Side-chain replacements in an antibody Fv modelled against an MmcB-related protein

An arginine stood out in the target site, its long, positively charged side chain projecting from a helix among small alanines and prolines. That helix and the nearby loops belonged to a DNA repair protein MmcB-related protein from Alphaproteobacteria, and the binder was an antibody Fv.

Target sequence: MGYAPLAEVTLPNGRRADLMALGRKGDIIIVEVKSGLEDFRIDRKWPDYAPYCDGFYFAVAPYFPEGILPDEPGLIVADAFGGAVIREAPVAPLAPARRKALTLAFARLGAMRAAGVKADTL

Starting Fv: VH: QVQLVQSGAEVKKPGSSVKVSCKASGGSFRSEPIGWVRQAPGQGLEWMGVIFPGFGITDYPQRFQGRVTITADESTATAYMELRSLRSDDTAVYYCARISSYYRNSEVFDYWGQGTLVTVSS VL: DIQMTQSPSSLSASVGDRVTITCRASDMIENWLNWYQHKPGEAPKLLIYSASNLHTGVPSRFSGSGSGTDFTLTINNLQPEDFATYYCQQLYSSDYSFGGGTKVEIK

Co-folded model of the target and the binder:
């Protein structure tokens, strides 16, 4: 999909994103991976990611019961062979100053990790 | 509820600098962008810049670039705006405001400090 | 930088009137426009966000319309507490510029 990903990103509000990715057009997506009912039932605060992305997705295995997830977020079904977008996330564009700040923070975190610096906080 | 309390009025001489504080309470300071706006007597509102406290990242309009510095102290939940090389036309009421993406697809200045009068005279 | 031009700069009106304030952007800003009310001695108050949506607690006599470059704030049935200065603000670019303001005075 042409996105540059970072895994395990801690956001300023204390939430930890499983995947945060930056597109070639400057769009930012967050993906939360759900592997079981316990994952979903434990974390009901998925709206807390909205200030940090243009689109939010759940990613699940093919066997995951889709009907237990909220209808609003995007949905990706993934297995060992690849993933498919089942439902596109509604686009919620970030304001320009917020996008600029997030893009800079994303780039700094990526650069720190590439240099071998242990970092997970934007 | 979110509350922003600013430092008191100041009288300054031309050529000096002023540093106005903005203490936040009732929210998460690290995740709240803080913007600064001023109003000179008989004039409209003028944007001065923003800080993202969690990142320490700032953005300023070009007319203030090089003259304004916005900082934040997470331990006291306080943002600061310093304006250097003061002139008489910098006499104004200076406001801090929280910038929120509370409403979907938007940015709002929903909570404001009470304002700080800075008077620059010889 | 995006320049915001408000008109009129001032107007006189009576309680009960309908008033209309316009705001024009120098470049396309979609619906990234907010309206604020500002009274002397008080901080500005948010009225309208994203061109047309009422902020929580704002009376329904306020409305906003427009998109692109031309925007309008309308106050129906003007009340004594509505005599204030009104500002538009664009949030499309990071300079977050304000219009020059429209002072609504009692006739």

Every structure described here was predicted, and each effect on binding was judged from the computed interface rather than measured. Binder residues are marked HC (heavy chain) or LC (light chain), and unmarked residues belong to the target. Numbering runs sequentially along each chain and follows no antibody scheme.

In the starting model, HC Phe52, HC Phe55 and HC Ile57 of CDR-H2 covered the helix around Ala101. HC Asp59 formed a salt bridge with Lys100, HC Arg104 with Glu72, and HC Glu107 with Arg98. CDR-H1 met Pro12 and Asn13, while the light chain lay along the stretch from Pro93 to Ala97. Each mutant was made from, and compared with, the best design so far, called the template.

Mutant 1. HC p.Asp59Phe put an aromatic ring in place of the CDR-H2 aspartate that paired with Lys100. The mutant ranked about the same, and the template was kept. The phenylalanine lay against Lys100, Ala101 and Leu104, and LC Trp32 gained contact with Pro96. New nonpolar contact may have roughly repaid the loss of the salt bridge.

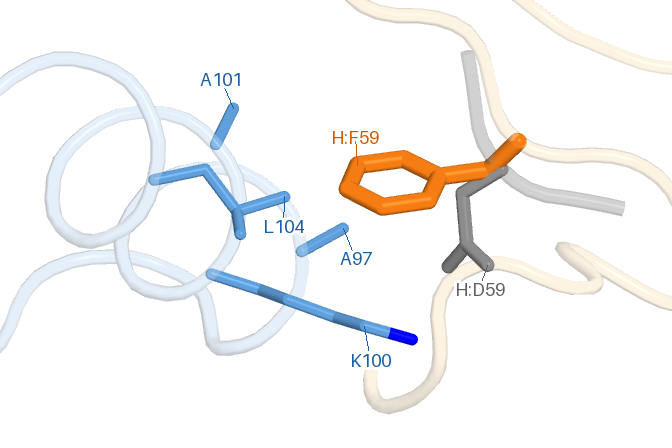
HC p.Asp59Phe, with the old side chain in gray, the new one in orange, and target Ala97, Lys100, Ala101 and Leu104 in blue. In every panel, a dashed line is a polar contact in that particular model; some don't hold up in repeat predictions, and the text doesn't count them.

Mutant 2. HC p.Ser100Tyr enlarged a CDR-H3 serine that only grazed Arg98. The replacement was predicted to boost binding greatly, and this mutant became the template. The tyrosine made no consistent contact with the target, but HC Asn105, further along the loop, gained hydrogen bonds to the backbone of Ala50, Cys53 and Ala92. The benefit was therefore probably indirect, with the bulky ring supporting a loop shape that presented the asparagine well.

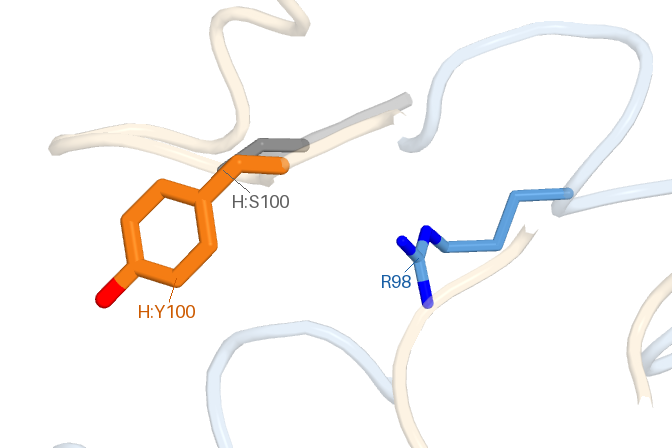
HC p.Ser100Tyr, shown with target Arg98.

Mutant 3. HC p.Glu107Gln removed the charge from the CDR-H3 glutamate that rested on Ala95 and formed a salt bridge with Arg98. This mutant was expected to be a far weaker binder and was dropped. It could not be placed on the target with confidence. Because glutamine is nearly the same size as glutamate and can still form hydrogen bonds, the result pointed to the negative charge as the important property.

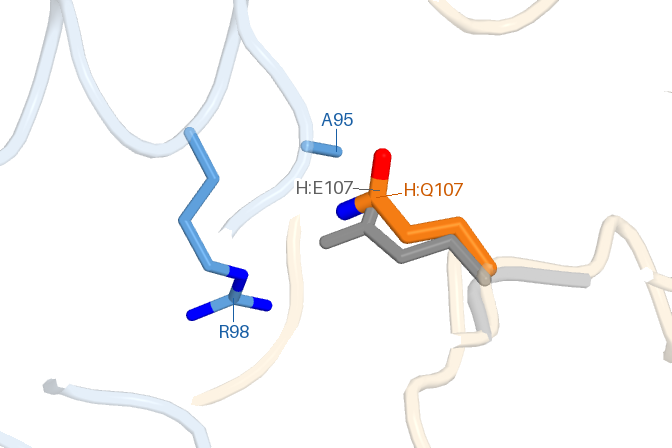
HC p.Glu107Gln, shown with target Ala95 and Arg98.

Mutant 4. HC p.Tyr103Lys was combined with LC p.Ser94Leu. In the template, the CDR-H3 tyrosine lay against Glu72 and hydrogen-bonded to it, while the CDR-L3 serine touched Pro96 and Ala97. The pair ranked far worse and was discarded. The lysine found no lasting partner, although its charge complemented Glu72, and the leucine met Ala97 and Lys100. LC Tyr92 gained a backbone hydrogen bond with Ala97, but HC Phe52 lost Ala97 and Arg98, and HC Ser31 lost Pro12. The Fv seemed to have shifted at the heavy chain's expense, though neither replacement could be blamed alone.

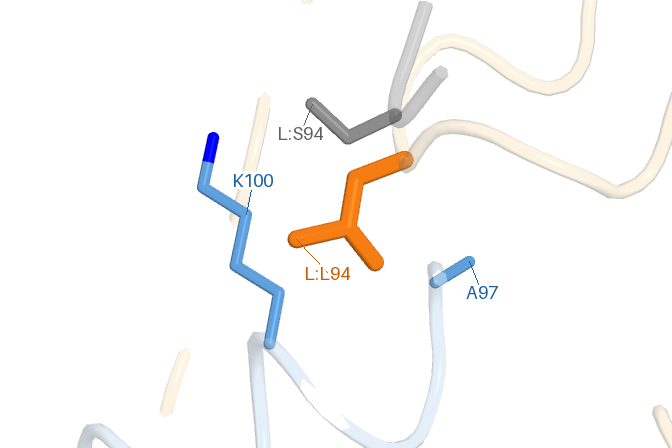
LC p.Ser94Leu near target Ala97 and Lys100, with the old binder laid onto the new pose.

Mutant 5. HC p.Val50Leu lengthened a CDR-H2 side chain that had only slight contact with Ala97. It was predicted to diminish binding, so the valine stayed. The leucine engaged Ala97 no better, and contacts disappeared between HC Phe55 and target Tyr52, LC Trp32 and Leu94, and LC Ser94 and Pro96. The extra bulk may have nudged neighbouring binder residues out of position.

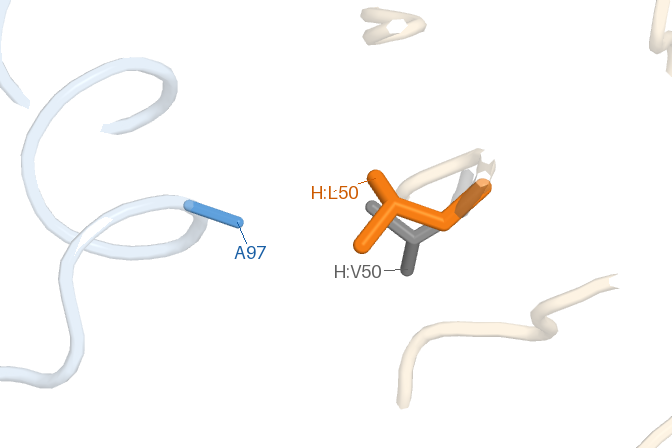
HC p.Val50Leu, shown with target Ala97.

Mutant 6. LC p.Tyr96Lys replaced a CDR-L3 tyrosine that sat against Pro96 and Ala97 and hydrogen-bonded to the Ala97 backbone. The change was predicted to destabilize the complex severely and was not retained. The lysine merely brushed Ala97. LC Trp32 traded Pro93 for Pro96, HC Phe52 lost Ala97, and LC Ser94 lost Pro96. A flexible, charged chain probably could not reproduce the flat surface and well-placed hydroxyl that tyrosine offered to the start of the helix.

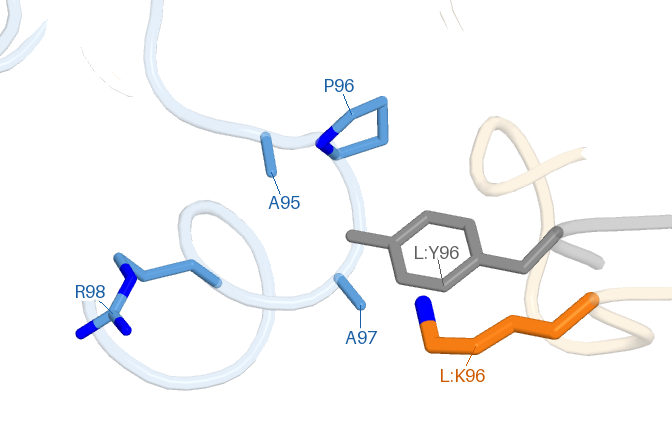
LC p.Tyr96Lys, shown with target Ala95, Pro96, Ala97 and Arg98.

Mutant 7. HC p.Ser101Arg and LC p.Tyr96Arg introduced arginines in place of a CDR-H3 serine touching Pro51 and the tyrosine that held Pro96 and Ala97. The mutant ranked far below the template and was set aside. No reliable arrangement of the complex emerged. Added positive charge near Arg98 may have been unfavorable, and loss of the tyrosine was a plausible cause in view of mutant 6, but the effects could not be separated.

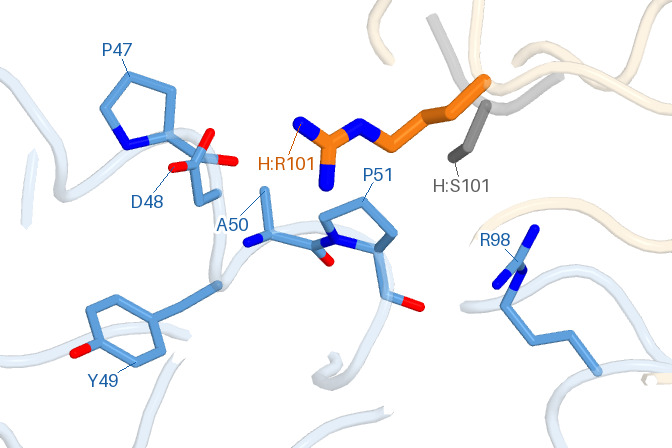
HC p.Ser101Arg near target Pro47 to Pro51 and Arg98, with the mutant laid onto the earlier design's pose.

Mutant 8. HC p.Asn105Trp exchanged the CDR-H3 asparagine that touched Leu94 and hydrogen-bonded to the backbone of Ala50, Cys53 and Ala92. A weaker binder was expected, and the template stood. The tryptophan made no steady contact, although HC Tyr103 now reached Trp46 and Ala50. A small amide can both donate and accept hydrogen bonds at close quarters, a role that the large indole presumably could not fill.

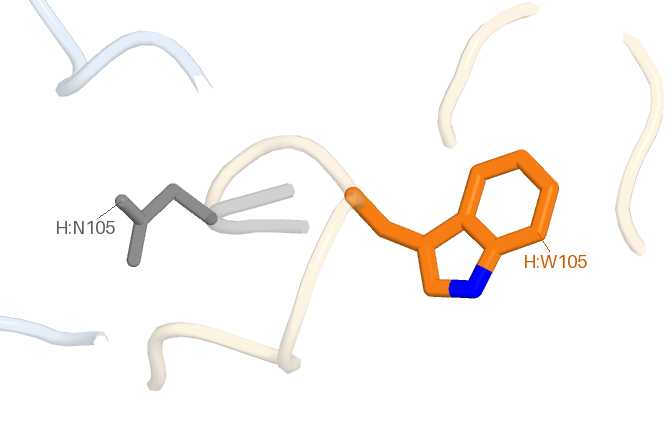
HC p.Asn105Trp, with the old binder laid onto the new pose and no target residue close enough to be drawn.

Mutant 9. HC p.Ile57Leu altered the CDR-H2 residue lying on Ala101, Leu104 and Ala105, and HC p.Glu107Gln again neutralized the partner of Arg98. Together they were predicted to diminish binding sharply, and neither was kept. The position of the Fv on the target was uncertain. Since the glutamine alone had produced a similar result, little could be learned about the leucine.

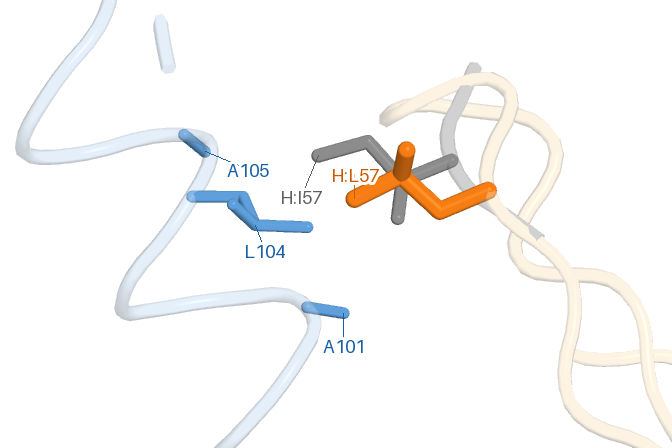
HC p.Ile57Leu, shown with target Ala101, Leu104 and Ala105.

Mutant 10. HC p.Phe52Tyr and HC p.Ile57Val were conservative replacements in CDR-H2. The phenylalanine had covered Ala97, Arg98 and Ala101, and the isoleucine Ala101, Leu104 and Ala105. This combination ranked worse and was not carried forward. The tyrosine lost Ala97, the valine lost Ala105, and both LC Ser94 and LC Tyr96 parted from Pro96. An added hydroxyl and a shorter aliphatic chain may together have loosened the fit against the small alanine side chains.

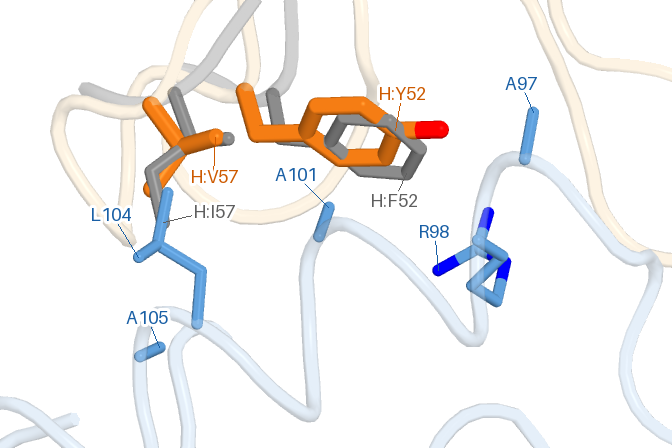
HC p.Phe52Tyr and HC p.Ile57Val, shown with target Ala97, Arg98, Ala101, Leu104 and Ala105.

Mutant 11. HC p.Thr58Ala trimmed a CDR-H2 threonine that had no regular contact with the target. Predicted binding was essentially unchanged, and the template remained. The alanine likewise stayed clear of the target, which suggested that this side chain mattered little despite lying between interface residues.

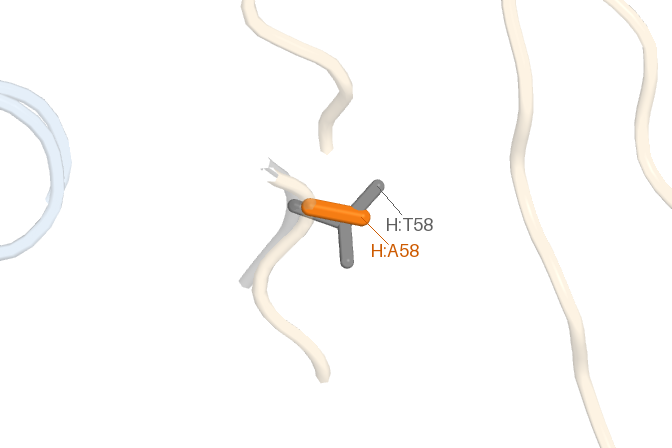
HC p.Thr58Ala, with no target residue near enough to be drawn.

Mutant 12. HC p.Phe55Leu was paired with LC p.Ser93Asp. The CDR-H2 phenylalanine had touched target Pro12, Tyr52, Ala101, Leu102, Ala105 and Leu122, whereas the CDR-L3 serine only skimmed Pro96. The pair was predicted to stabilize the complex, and both replacements entered the template. The leucine kept just Pro12, Ala101 and Leu122, the aspartate still skimmed Pro96, and LC Trp32 lost Leu94. These contacts did not explain the gain, and it could not be assigned to either replacement alone.

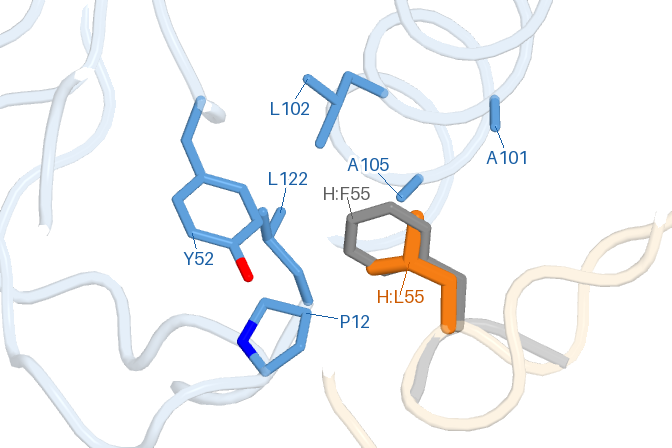
HC p.Phe55Leu, shown with target Pro12, Tyr52, Ala101, Leu102, Ala105 and Leu122.

Mutant 13. HC p.Phe52Tyr added a hydroxyl to the ring over Ala97, Arg98 and Ala101, while LC p.Asp93Ser restored the serine at the fringe of Pro96. The mutant was expected to be a weaker binder and was rejected. The tyrosine again lost Ala97, and the serine had no steady contact. LC Ser94 and LC Tyr96 left Pro96, and the latter also lost its hydrogen bond to Ala97. The resemblance to mutant 10 suggested that the hydroxyl disturbed this region, although it was never tested alone.

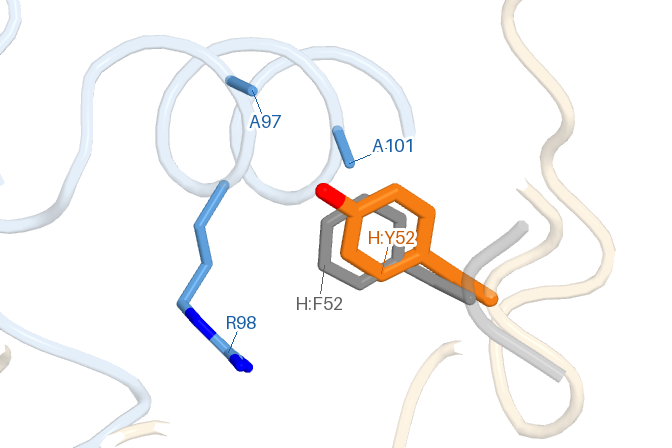
HC p.Phe52Tyr, shown with target Ala97, Arg98 and Ala101.

Mutant 14. HC p.Arg104Ile and HC p.Glu107Met made two charged CDR-H3 positions nonpolar. In the template, the arginine lay loosely along Pro90 to Pro93, and the glutamate touched Ala95 and paired with Arg98. A large loss of binding was predicted, leaving the template in place. The isoleucine grazed Pro51 and Arg98, and the methionine lay on Ala97 and Arg98. HC Glu32 took up a salt bridge with Arg98, but LC Ser94 lost Pro96 and Ala97, and HC Ser31 lost Pro12. The substitute bridge apparently did not compensate, though either replacement could have contributed to the decline.

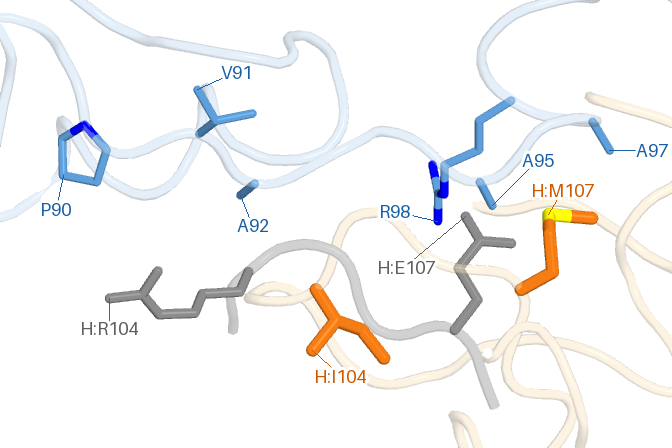
HC p.Glu107Met and HC p.Arg104Ile, shown with target Pro90, Val91, Ala92, Ala95, Ala97 and Arg98.

Mutant 15. LC p.Asp93Arg reversed the charge of a residue in marginal contact with Pro96. It ranked about level with the template and was not adopted. The arginine was equally peripheral, and HC Arg30 lost its side-on contact with Pro12. This tolerance hinted that the gain in mutant 12 had not depended on a negative charge here.

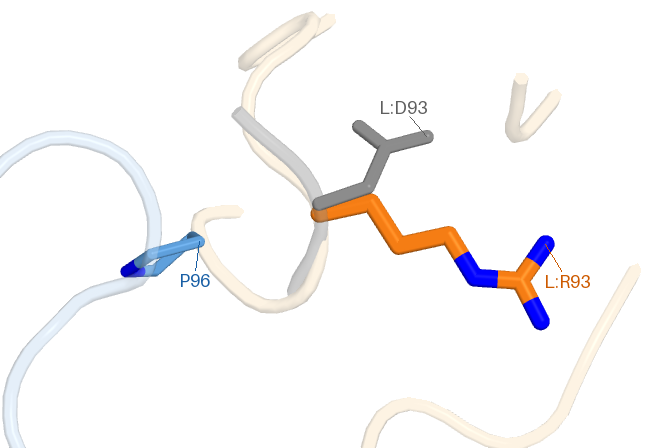
LC p.Asp93Arg, shown with target Pro96.

Mutant 16. HC p.Arg30Ser shortened a CDR-H1 arginine that lay on Pro12 and hydrogen-bonded to its backbone, and LC p.Tyr92Arg replaced a CDR-L3 tyrosine just within reach of Pro96. The complex was predicted to be about as stable as before, so the template was unchanged. The new serine only brushed Pro12, and the new arginine only brushed Pro96. Unless the replacements offset each other, the lost hydrogen bond was probably worth little.

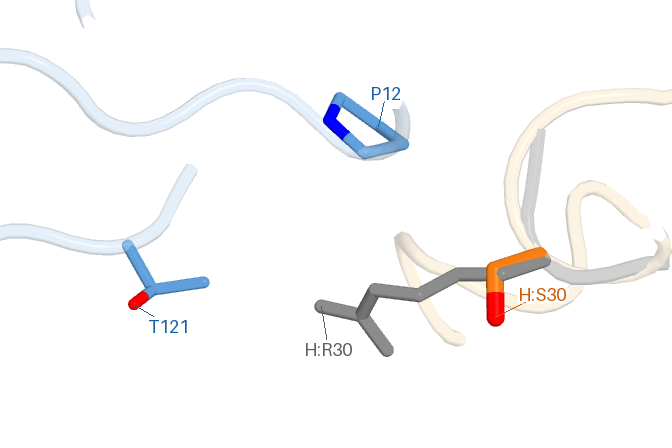
HC p.Arg30Ser, shown with target Pro12 and Thr121.

Mutant 17. HC p.Phe52Thr put a small polar residue in place of the ring spanning Ala97, Arg98 and Ala101. It was predicted to destabilize the complex greatly and was discarded. The modelling gave no dependable binding position. Threonine was probably too short and too polar to cover the alanines and the aliphatic stem of the arginine.

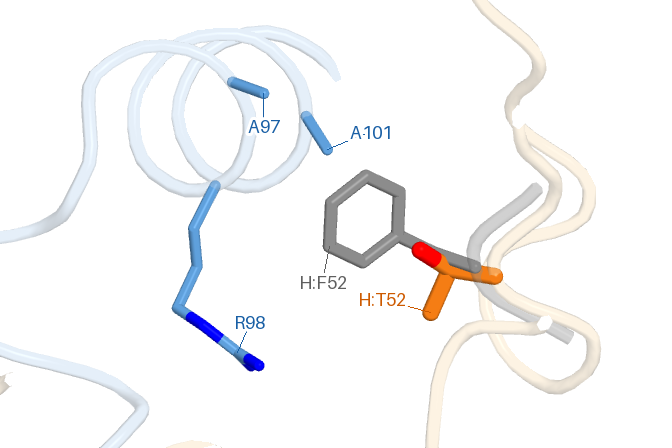
HC p.Phe52Thr, shown with target Ala97, Arg98 and Ala101.

The best design overall was mutant 12, which carried HC p.Ser100Tyr, HC p.Phe55Leu and LC p.Ser93Asp. It ranked far better than the starting Fv, and its interface was predicted with confidence.

Final Fv: VH: QVQLVQSGAEVKKPGSSVKVSCKASGGSFRSEPIGWVRQAPGQGLEWMGVIFPGLGITDYPQRFQGRVTITADESTATAYMELRSLRSDDTAVYYCARIYSYYRNSEVFDYWGQGTLVTVSS VL: DIQMTQSPSSLSASVGDRVTITCRASDMIENWLNWYQHKPGEAPKLLIYSASNLHTGVPSRFSGSGSGTDFTLTINNLQPEDFATYYCQQLYDSDYSFGGGTKVEIK

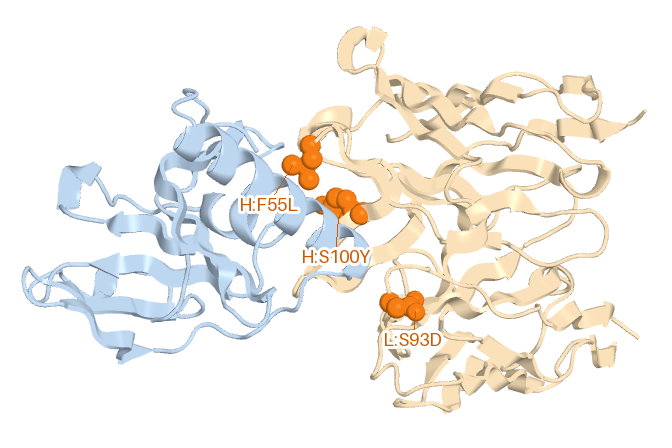
The whole final complex, with the target in pale blue, the binder in pale orange and the side chains that differ from the start as orange spheres.

Taken together, the predictions favored a binder that met Arg98 with a negative charge and covered the surrounding helix with closely fitting nonpolar side chains. HC Glu107 supplied the charge, while HC Phe52, HC Leu55 and HC Ile57 supplied the cover, and LC Tyr96 offered a ring and a hydrogen bond at Pro96 and Ala97. In CDR-H3, they favored the small amide of HC Asn105 against the target backbone, apparently supported by HC Tyr100. HC Tyr103 and LC Ser94 also lay in the favored interface, though they were changed only together.

The predictions tolerated the replacements tried at HC positions 30, 58 and 59 and LC positions 92 and 93. They disfavored neutralizing HC Glu107, shrinking HC Phe52, putting a basic residue in place of LC Tyr96, and enlarging HC Val50 or HC Asn105. Less certainly, they also disfavored adding a hydroxyl to the ring of HC Phe52.